Client: The target is an Asn/Gln amidotransferase domain-containing protein from a Deltaproteobacteria bacterium: MAAWIFEFVADVLEQRTDLDKLEARGTVRLALKEAGLDARTVTGEQMQVMLEKVMPNEIRSRGVDDPDGVCTGIVTALKESDLESSAGEGESPESIFRRLAQG

The starting nanobody, numbered sequentially along its chain, is: DVQLQESGGGSVQAGGSLTLSCTASGLDFSNFLTGWYRQAPGKERELIATIFLSGYTGYKDSVQGRFIITRDNTGDNTKSTVTLQMNRLKPEDTAVYYCNTFDYDTLKETWGQGTRVTVSS

Modelled complex:
């Protein structure tokens, strides 16, 4: 199955930071794994929650300047793309948020 | 502005193959999400294949295993081509096929003019 949302976010993260391809992909994949999400099936809504709640701290620890701004820019890019057309798949944003809050 | 030139459409019998090409004038695909959409008569346009900067390819289930998207960024990336190889074509694949780019920096989307594919049983 295609990991369209994951690949998109990793692409933008690499393009907008000094992280290389492996670092960008690894950071996103580890964050998804921590939330119990799979890169192959994550939806745009799920990823937006990740970019708002988890990813700023993850990329800050990797030395990225302005981590909140970078993550907000990625959310904007994702919303402007057509990839969110599959947003009806997967767990609801409310359920994802509760799970992330548990840790 | 980016201009996309599509080619390769036409008519083919079921089971046959076609290759679509999309060439970008005056730019490479190195900062773009690139993909193919199709629109069958009376249906909404749908994304069927995309290729990411990493080289990872994504396909809609209905074409998985039959269609192959590839990208060529030869030289200084002043001439770039994205190709859709379509194999084992079915009448249900009849549609107008569009090349699309999405600029990761500006968020601007660009569409080709479309190329018609007709698959007869």
């Amino acid at each position: 199955m295609a990991a369209w949302i994951f690949e998109f976010v990793a692409d933008v993260l690499e393009q907008r930071t000094d992280l290389d391809k492996l670092e960008a992909r690894g950071t996103v994949r580890l964050a998804l794994k921590e939330a119990g999400l799979d890169a192959r099936t994550v939806t745009g809504e799920q990823m937006q929650v990740m970019l708002e709640k988890v990813m700023p701290n993850e990329i800050r620890s990797r030395g990225v300047d302005d981590p909140d701004g970078v993550c907000t820019g990625i959310v904007t890019a994702l919303k402007e793309s057509d990839l969110e057309s599959s947003a009806g798949e997967g767990e609801s944003p409310e359920s994802i948020f509760r799970r992330l809050a548990q840790g | 502005d980016v201009q996309l030139q599509e080619s390769g459409g036409g008519s083919v019998q079921a089971g046959g193959s076609l290759t679509l090409s999309c060439t970008a004038s005056g730019l490479d695909f190195s900062n773009f999400l690139t993909g193919w959409y199709r629109q069958a008569p009376g249906k909404e346009r749908e994304l069927i294949a995309t290729i990411f900067l990493s080289g990872y390819t994504g396909y809609k289930d209905s074409v998985q295993g039959r269609f192959i998207i590839t990208r060529d960024n030869t030289g200084d990336n002043t001439k770039s081509t994205v190709t859709l190889q379509m194999n084992r074509l079915k009448p249900e694949d009849t549609a107008v096929y569009y090349c699309n780019t999405f600029d990761y920096d500006t968020l601007k989307e660009t569409w080709g003019q479309g190329t018609r594919v007709t698959v007869s049983s």

Consultant: Every structure and effect discussed here comes from a computer prediction, not a measurement.

Client: What does Phe52Leu/Phe102Lys do to the nanobody?

Consultant: It is predicted to bind worse, so the starting design remains our reference. Phe52 in CDR2 lies against the target's Trp4, Glu7, Phe8, Asp11 and Leu83, while Phe102 in CDR3 meets target Phe8, Glu80 and Ser81. The mutant cannot be placed reliably, so its new contacts are unknown. Removing both rings around target Phe8 may be costly, but their effects cannot be separated.

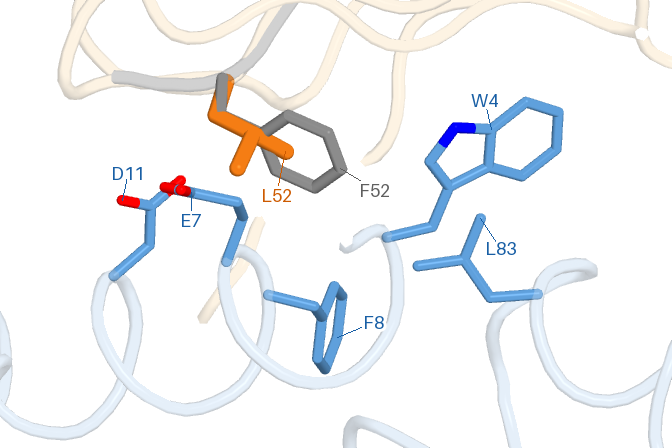
Phe52Leu overlaid on the reference pose, with the old side chain gray, the new one orange, and target Trp4, Glu7, Phe8, Asp11 and Leu83 blue. The close-ups each come from a single predicted structure, whose polar contacts are dashed; the discussion ignores those that don't recur across predictions.

Client: And Leu53Gln, in CDR2?

Consultant: The modelled interface deteriorates. Leu53 rests against target Asp11 and Gln15, and its backbone hydrogen-bonds to Asp11. Glutamine could keep that bond in principle, yet it yields no dependable binding geometry. Leucine's nonpolar bulk may be what steadies this contact.

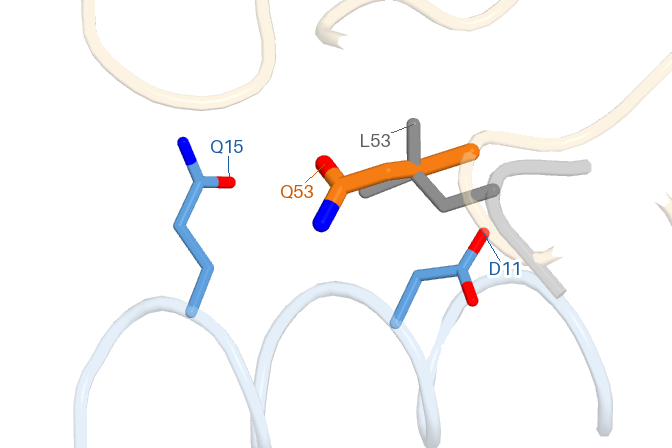
Leu53Gln beside target Asp11 and Gln15.

Client: How does Tyr104Phe fare in CDR3?

Consultant: Predicted binding is reduced. Tyr104 sits against target Phe8, Asp11 and Val12, hydrogen-bonds to Asp11, and uses its backbone to bond to target Arg16. Phenylalanine lacks only the hydroxyl, yet the mutant's placement is uncertain, which suggests the bond to Asp11 matters.

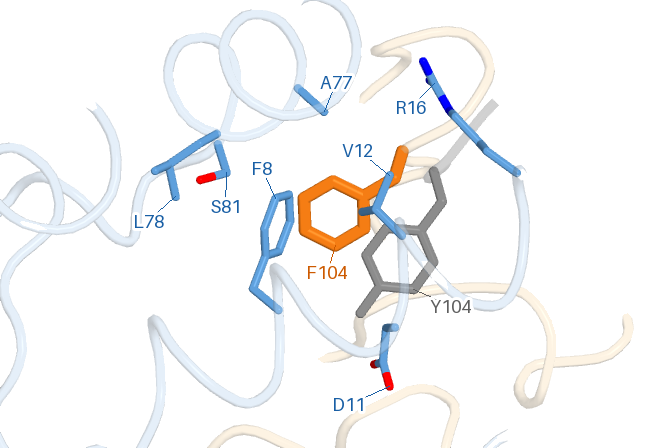
Tyr104Phe overlaid on the reference pose, with target residues including Phe8, Asp11, Val12 and Arg16.

Client: What about Phe52Leu/Phe102Tyr?

Consultant: This pair is predicted to weaken binding, and no trustworthy complex emerges. Tyrosine preserves the ring at 102, but leucine probably covers less of target Trp4 and Phe8 than Phe52 does. The added hydroxyl could also be at fault.

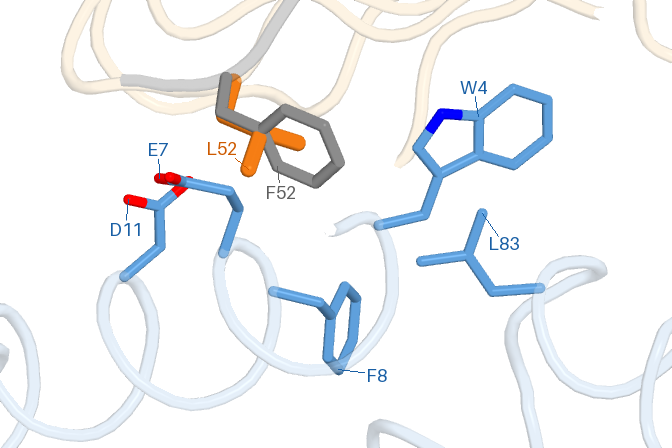
Phe52Leu overlaid on the reference pose, near target Trp4, Glu7, Phe8, Asp11 and Leu83.

Client: And Phe52Leu/Tyr59Phe?

Consultant: The mutant is predicted to bind worse, with its position unresolved. Tyr59 in CDR2 only grazes target Trp4, whereas Phe52 is central. Leu52 is the likelier culprit, being shared by three unfavorable mutants, though none isolates it.

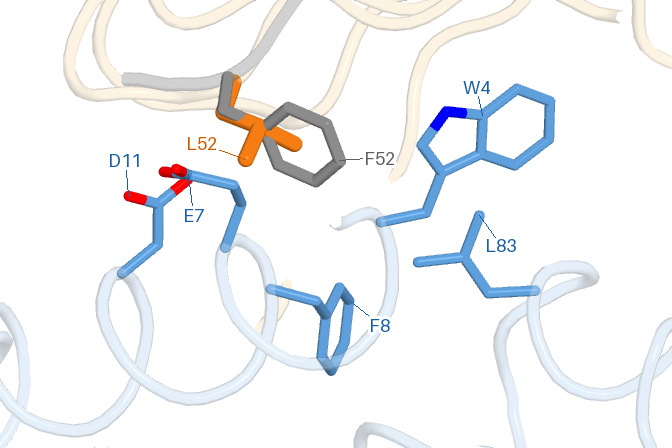
Phe52Leu superimposed on the reference pose, amid target Trp4, Glu7, Phe8, Asp11 and Leu83.

Client: What happens with Ser54Glu, in CDR2?

Consultant: Predicted binding is reduced. Ser54 hydrogen-bonds to target Glu7. Glutamate would ordinarily be unable to donate that bond and would bring negative charge toward an acidic side chain. That is an inference, since the mutant has no reliable placement.

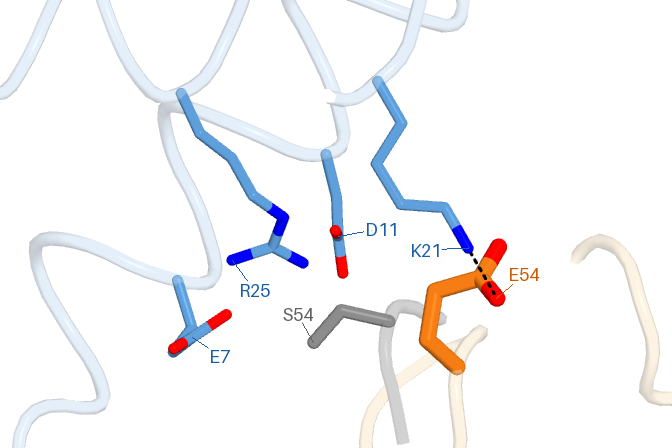
Ser54Glu with target Glu7, Asp11, Lys21 and Arg25.

Client: Does Leu107Arg, in CDR3, change anything?

Consultant: The modelled interface deteriorates. Leu107 leans on target Thr76, Ala77 and Glu80. Although arginine could conceivably pair with Glu80, no convincing arrangement appears. A long, charged side chain may fit poorly against this helix surface.

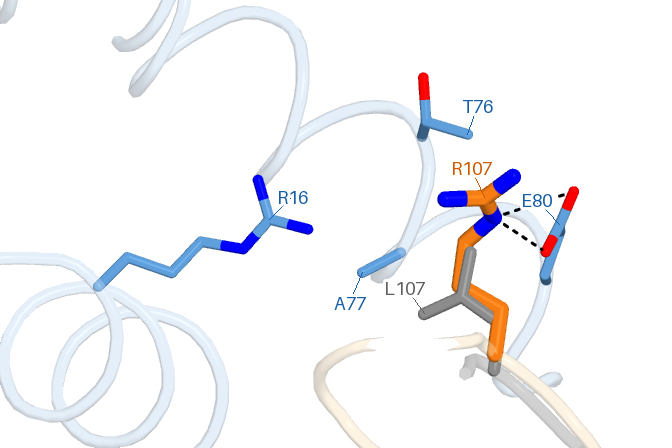
Leu107Arg with target Arg16, Thr76, Ala77 and Glu80.

Client: How about Leu53Thr/Gly58Pro, both in CDR2?

Consultant: Together they are predicted to weaken binding, leaving the docking uncertain. Threonine offers less nonpolar surface than leucine to target Asp11 and Gln15, while proline restricts the backbone where Gly58 brushes target Trp4. Either could be responsible.

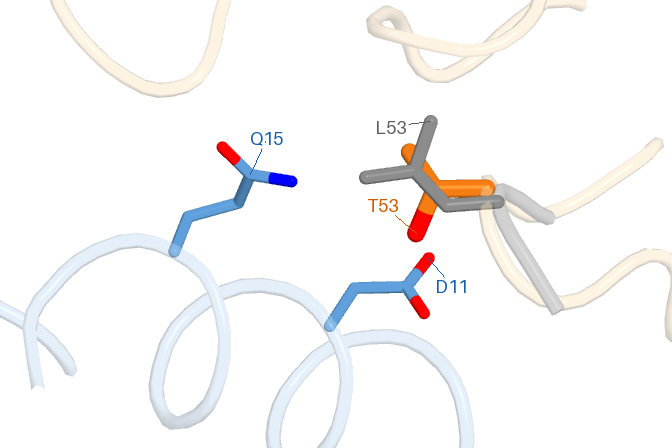
Leu53Thr overlaid on the reference pose, beside target Asp11 and Gln15.

Client: And Thr50Asp?

Consultant: It is predicted to bind worse. Thr50 in CDR2 lies against target Trp4, and the mutant gives no credible geometry. Aspartate removes threonine's methyl group and adds a charge that prefers water, probably a poor trade beside an aromatic ring.

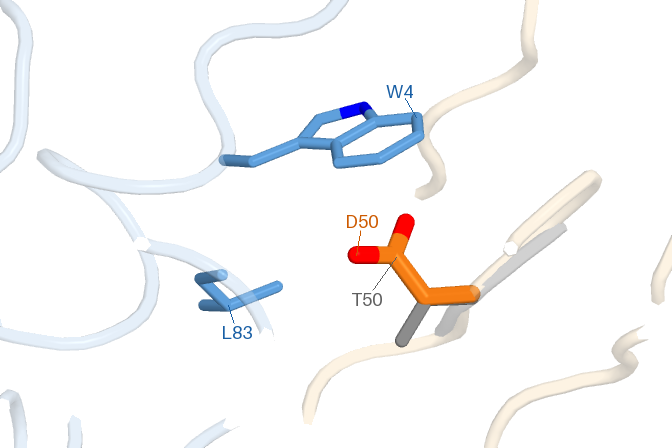
Thr50Asp overlaid on the reference pose, near target Trp4 and Leu83.

Client: What comes of Thr50Asn/Ser54Ala?

Consultant: Predicted binding is reduced, and the new contacts cannot be read with confidence. Asparagine is neutral but still more polar than threonine beside target Trp4, and alanine has no hydroxyl for target Glu7. Both losses are plausible, and the pair cannot distinguish them.

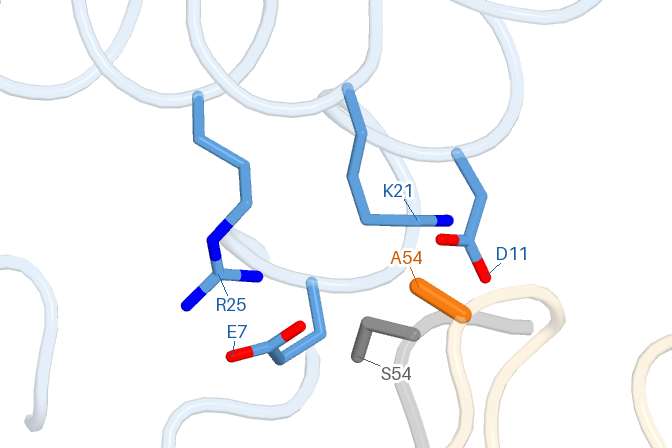
Ser54Ala overlaid on the reference pose, with target Glu7, Asp11, Lys21 and Arg25.

Client: What does Gly58Pro do alone?

Consultant: The modelled interface deteriorates, with no settled placement. Gly58's faint contact with target Trp4 does not explain this; proline may distort CDR2 or crowd the tryptophan. It also means threonine cannot be singled out in Leu53Thr/Gly58Pro.

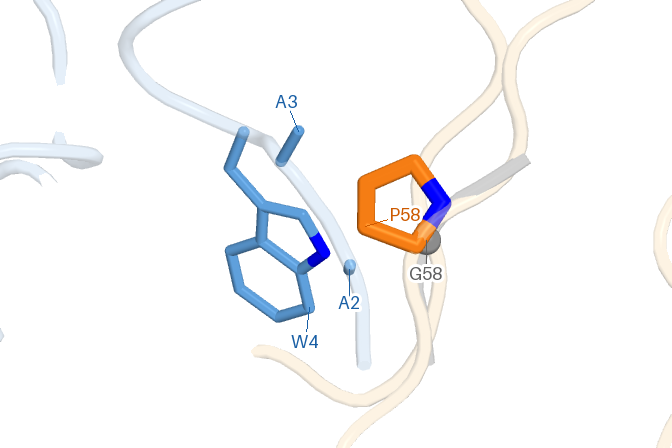
Gly58Pro overlaid on the reference pose, near target Ala2, Ala3 and Trp4.

Client: And Phe102Met?

Consultant: This mutation is predicted to weaken binding, and the complex is poorly defined. Methionine is hydrophobic too, but it is flexible and lacks a flat face. The site formed by target Phe8, Glu80 and Ser81 appears to prefer phenylalanine's shape.

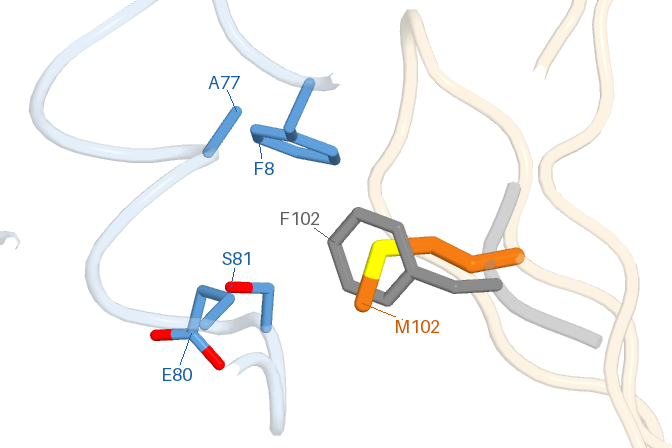
Phe102Met among target Phe8, Ala77, Glu80 and Ser81.

Client: What is the outcome for Leu33Arg/Asp105Asn?

Consultant: The modelled interface improves, and this mutant becomes the reference. In CDR1, Leu33 contacts target Phe8 and Leu83; Arg33 instead hydrogen-bonds to the backbone of target Ser81. In CDR3, Asp105 only skims target Arg16, whereas Asn105 bonds to it through its own backbone. The nanobody's Tyr104 also gains contact with target Gln15, and its Glu109 no longer sits close to the like-charged target Asp82.

Both mutations make the nanobody less negative, which may suit this acidic surface, but neither can take the credit alone.

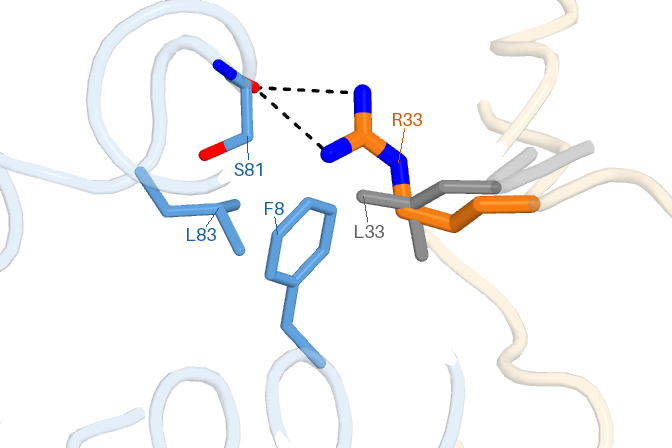
Leu33Arg with target Phe8, Ser81 and Leu83.

Client: On that reference, what does Phe52Met/Phe102Tyr do?

Consultant: It is predicted to bind far worse and cannot be positioned reliably. In the reference, Phe52 meets target Trp4, Glu7 and Phe8, and Phe102 still meets target Phe8, Glu80 and Ser81. Methionine may be a poor substitute for the first ring, or the hydroxyl may disturb the second.

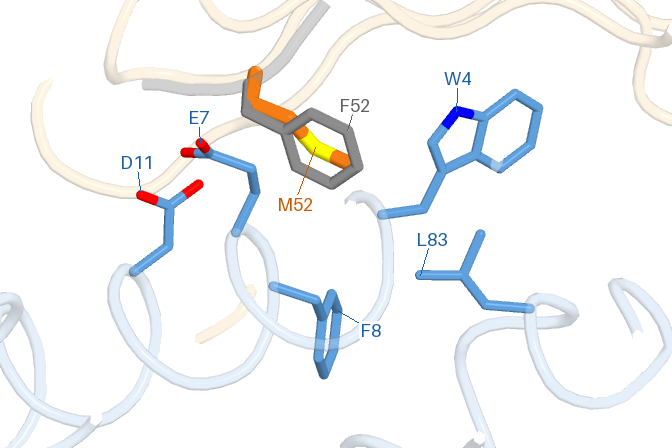
Phe52Met overlaid on the reference pose, near target Trp4, Glu7, Phe8, Asp11 and Leu83.

Client: And Tyr104Phe in this background?

Consultant: Predicted binding is greatly reduced, with no dependable geometry. Tyr104 now lies along target Phe8, Asp11, Val12 and Gln15, retaining its bonds to target Asp11 and Arg16. Losing the hydroxyl is unfavorable in both backgrounds, which supports the bond to Asp11 as an anchor.

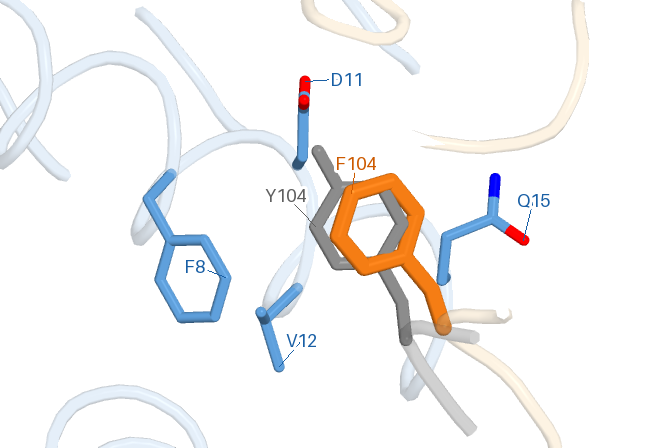
Tyr104Phe overlaid on the reference pose, with target Phe8, Asp11, Val12 and Gln15.

Client: How does Gly58Pro/Phe102Leu fare?

Consultant: The modelled interface deteriorates sharply, and the mutant's placement is doubtful. Leucine removes a ring beside target Phe8, but proline near target Trp4 is already unfavorable alone in the starting design, so leucine's share is unknown.

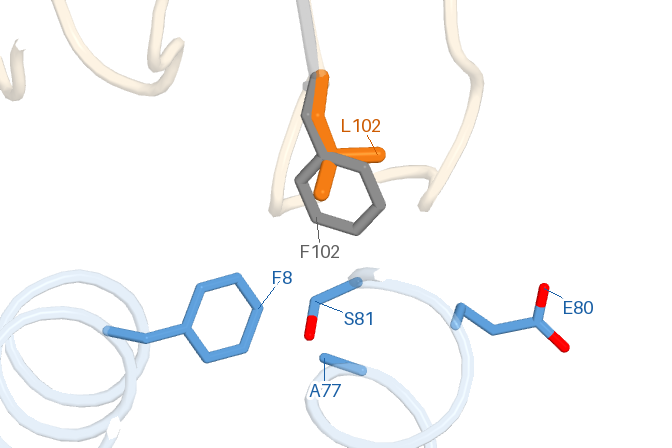
Phe102Leu overlaid on the reference pose, among target Phe8, Ala77, Glu80 and Ser81.

Client: What about Leu107Val?

Consultant: It is predicted to bind better and is carried forward as the reference. Leu107 contacts target Thr76 and Ala77 in this background; Val107 contacts Ala77 and Glu80. That modest shift does not fully explain the gain, but together with the arginine result it suggests a preference for a compact nonpolar side chain.

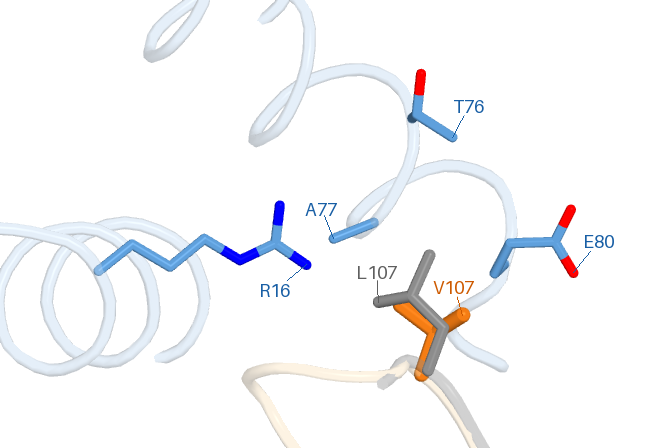
Leu107Val with target Arg16, Thr76, Ala77 and Glu80.

Client: And Glu109Lys, in CDR3?

Consultant: This is predicted to strengthen binding greatly, and it is kept. Glu109 has no consistent target contact in the reference. Lys109 forms a salt bridge with target Asp82 and hydrogen-bonds to the backbone of target Glu80. The charge reversal appears to turn a position that repels Asp82 in the starting design into one that attracts it.

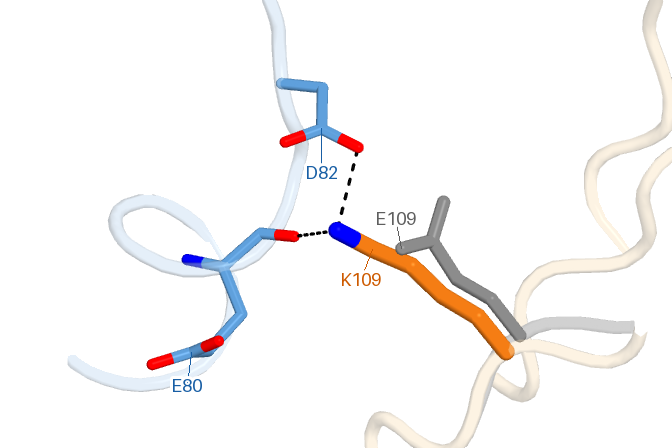
Glu109Lys beside target Glu80 and Asp82.

Client: Which design is best overall?

Consultant: Leu33Arg/Asp105Asn/Leu107Val/Glu109Lys has a confidently modelled interface and is predicted to bind far better than the starting nanobody. Its sequence is: DVQLQESGGGSVQAGGSLTLSCTASGLDFSNFRTGWYRQAPGKERELIATIFLSGYTGYKDSVQGRFIITRDNTGDNTKSTVTLQMNRLKPEDTAVYYCNTFDYNTVKKTWGQGTRVTVSS

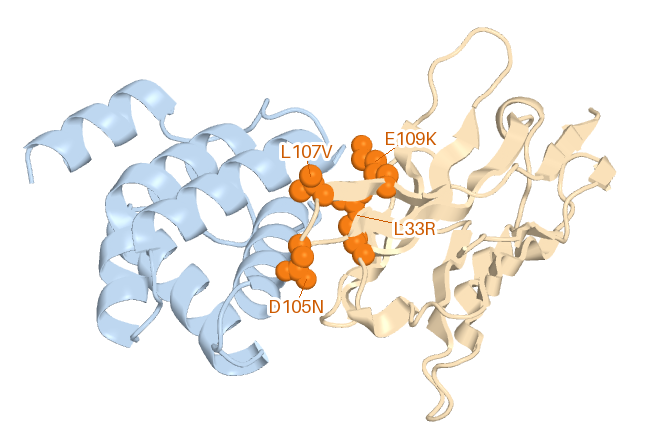
The whole final complex, with the target pale blue, the nanobody pale orange, and side chains that differ from the start as orange spheres.

Client: So what does this target want from a binder?

Consultant: The predictions favor an aromatic core around target Trp4 and Phe8, supplied by the nanobody's Phe52, Phe102 and Tyr104, although Phe52 is only ever changed alongside other mutations. They favor hydroxyls for the neighboring acids, with Tyr104 bonding to target Asp11 and Ser54 to target Glu7. Nonpolar side chains suit the edges: Leu53 against target Asp11 and Gln15, and a compact Val107 against target Ala77 and Glu80. The nanobody's Tyr37 and Tyr56, never varied, add hydrogen bonds to target Asp82 and the backbone of target Ala3, respectively.

Around target Glu80 to Asp82, the predictions favor well-placed positive charge, most clearly Lys109. Arg33 bonds there too, but is supported only as a pair with Asn105, whose backbone bonds to target Arg16. Positive charge does not help everywhere, as Arg107 shows. The predictions also argue against acids at nanobody positions 50, 54 and 109, glutamine at 53, proline at 58, and giving up the core's rings or Tyr104's hydroxyl.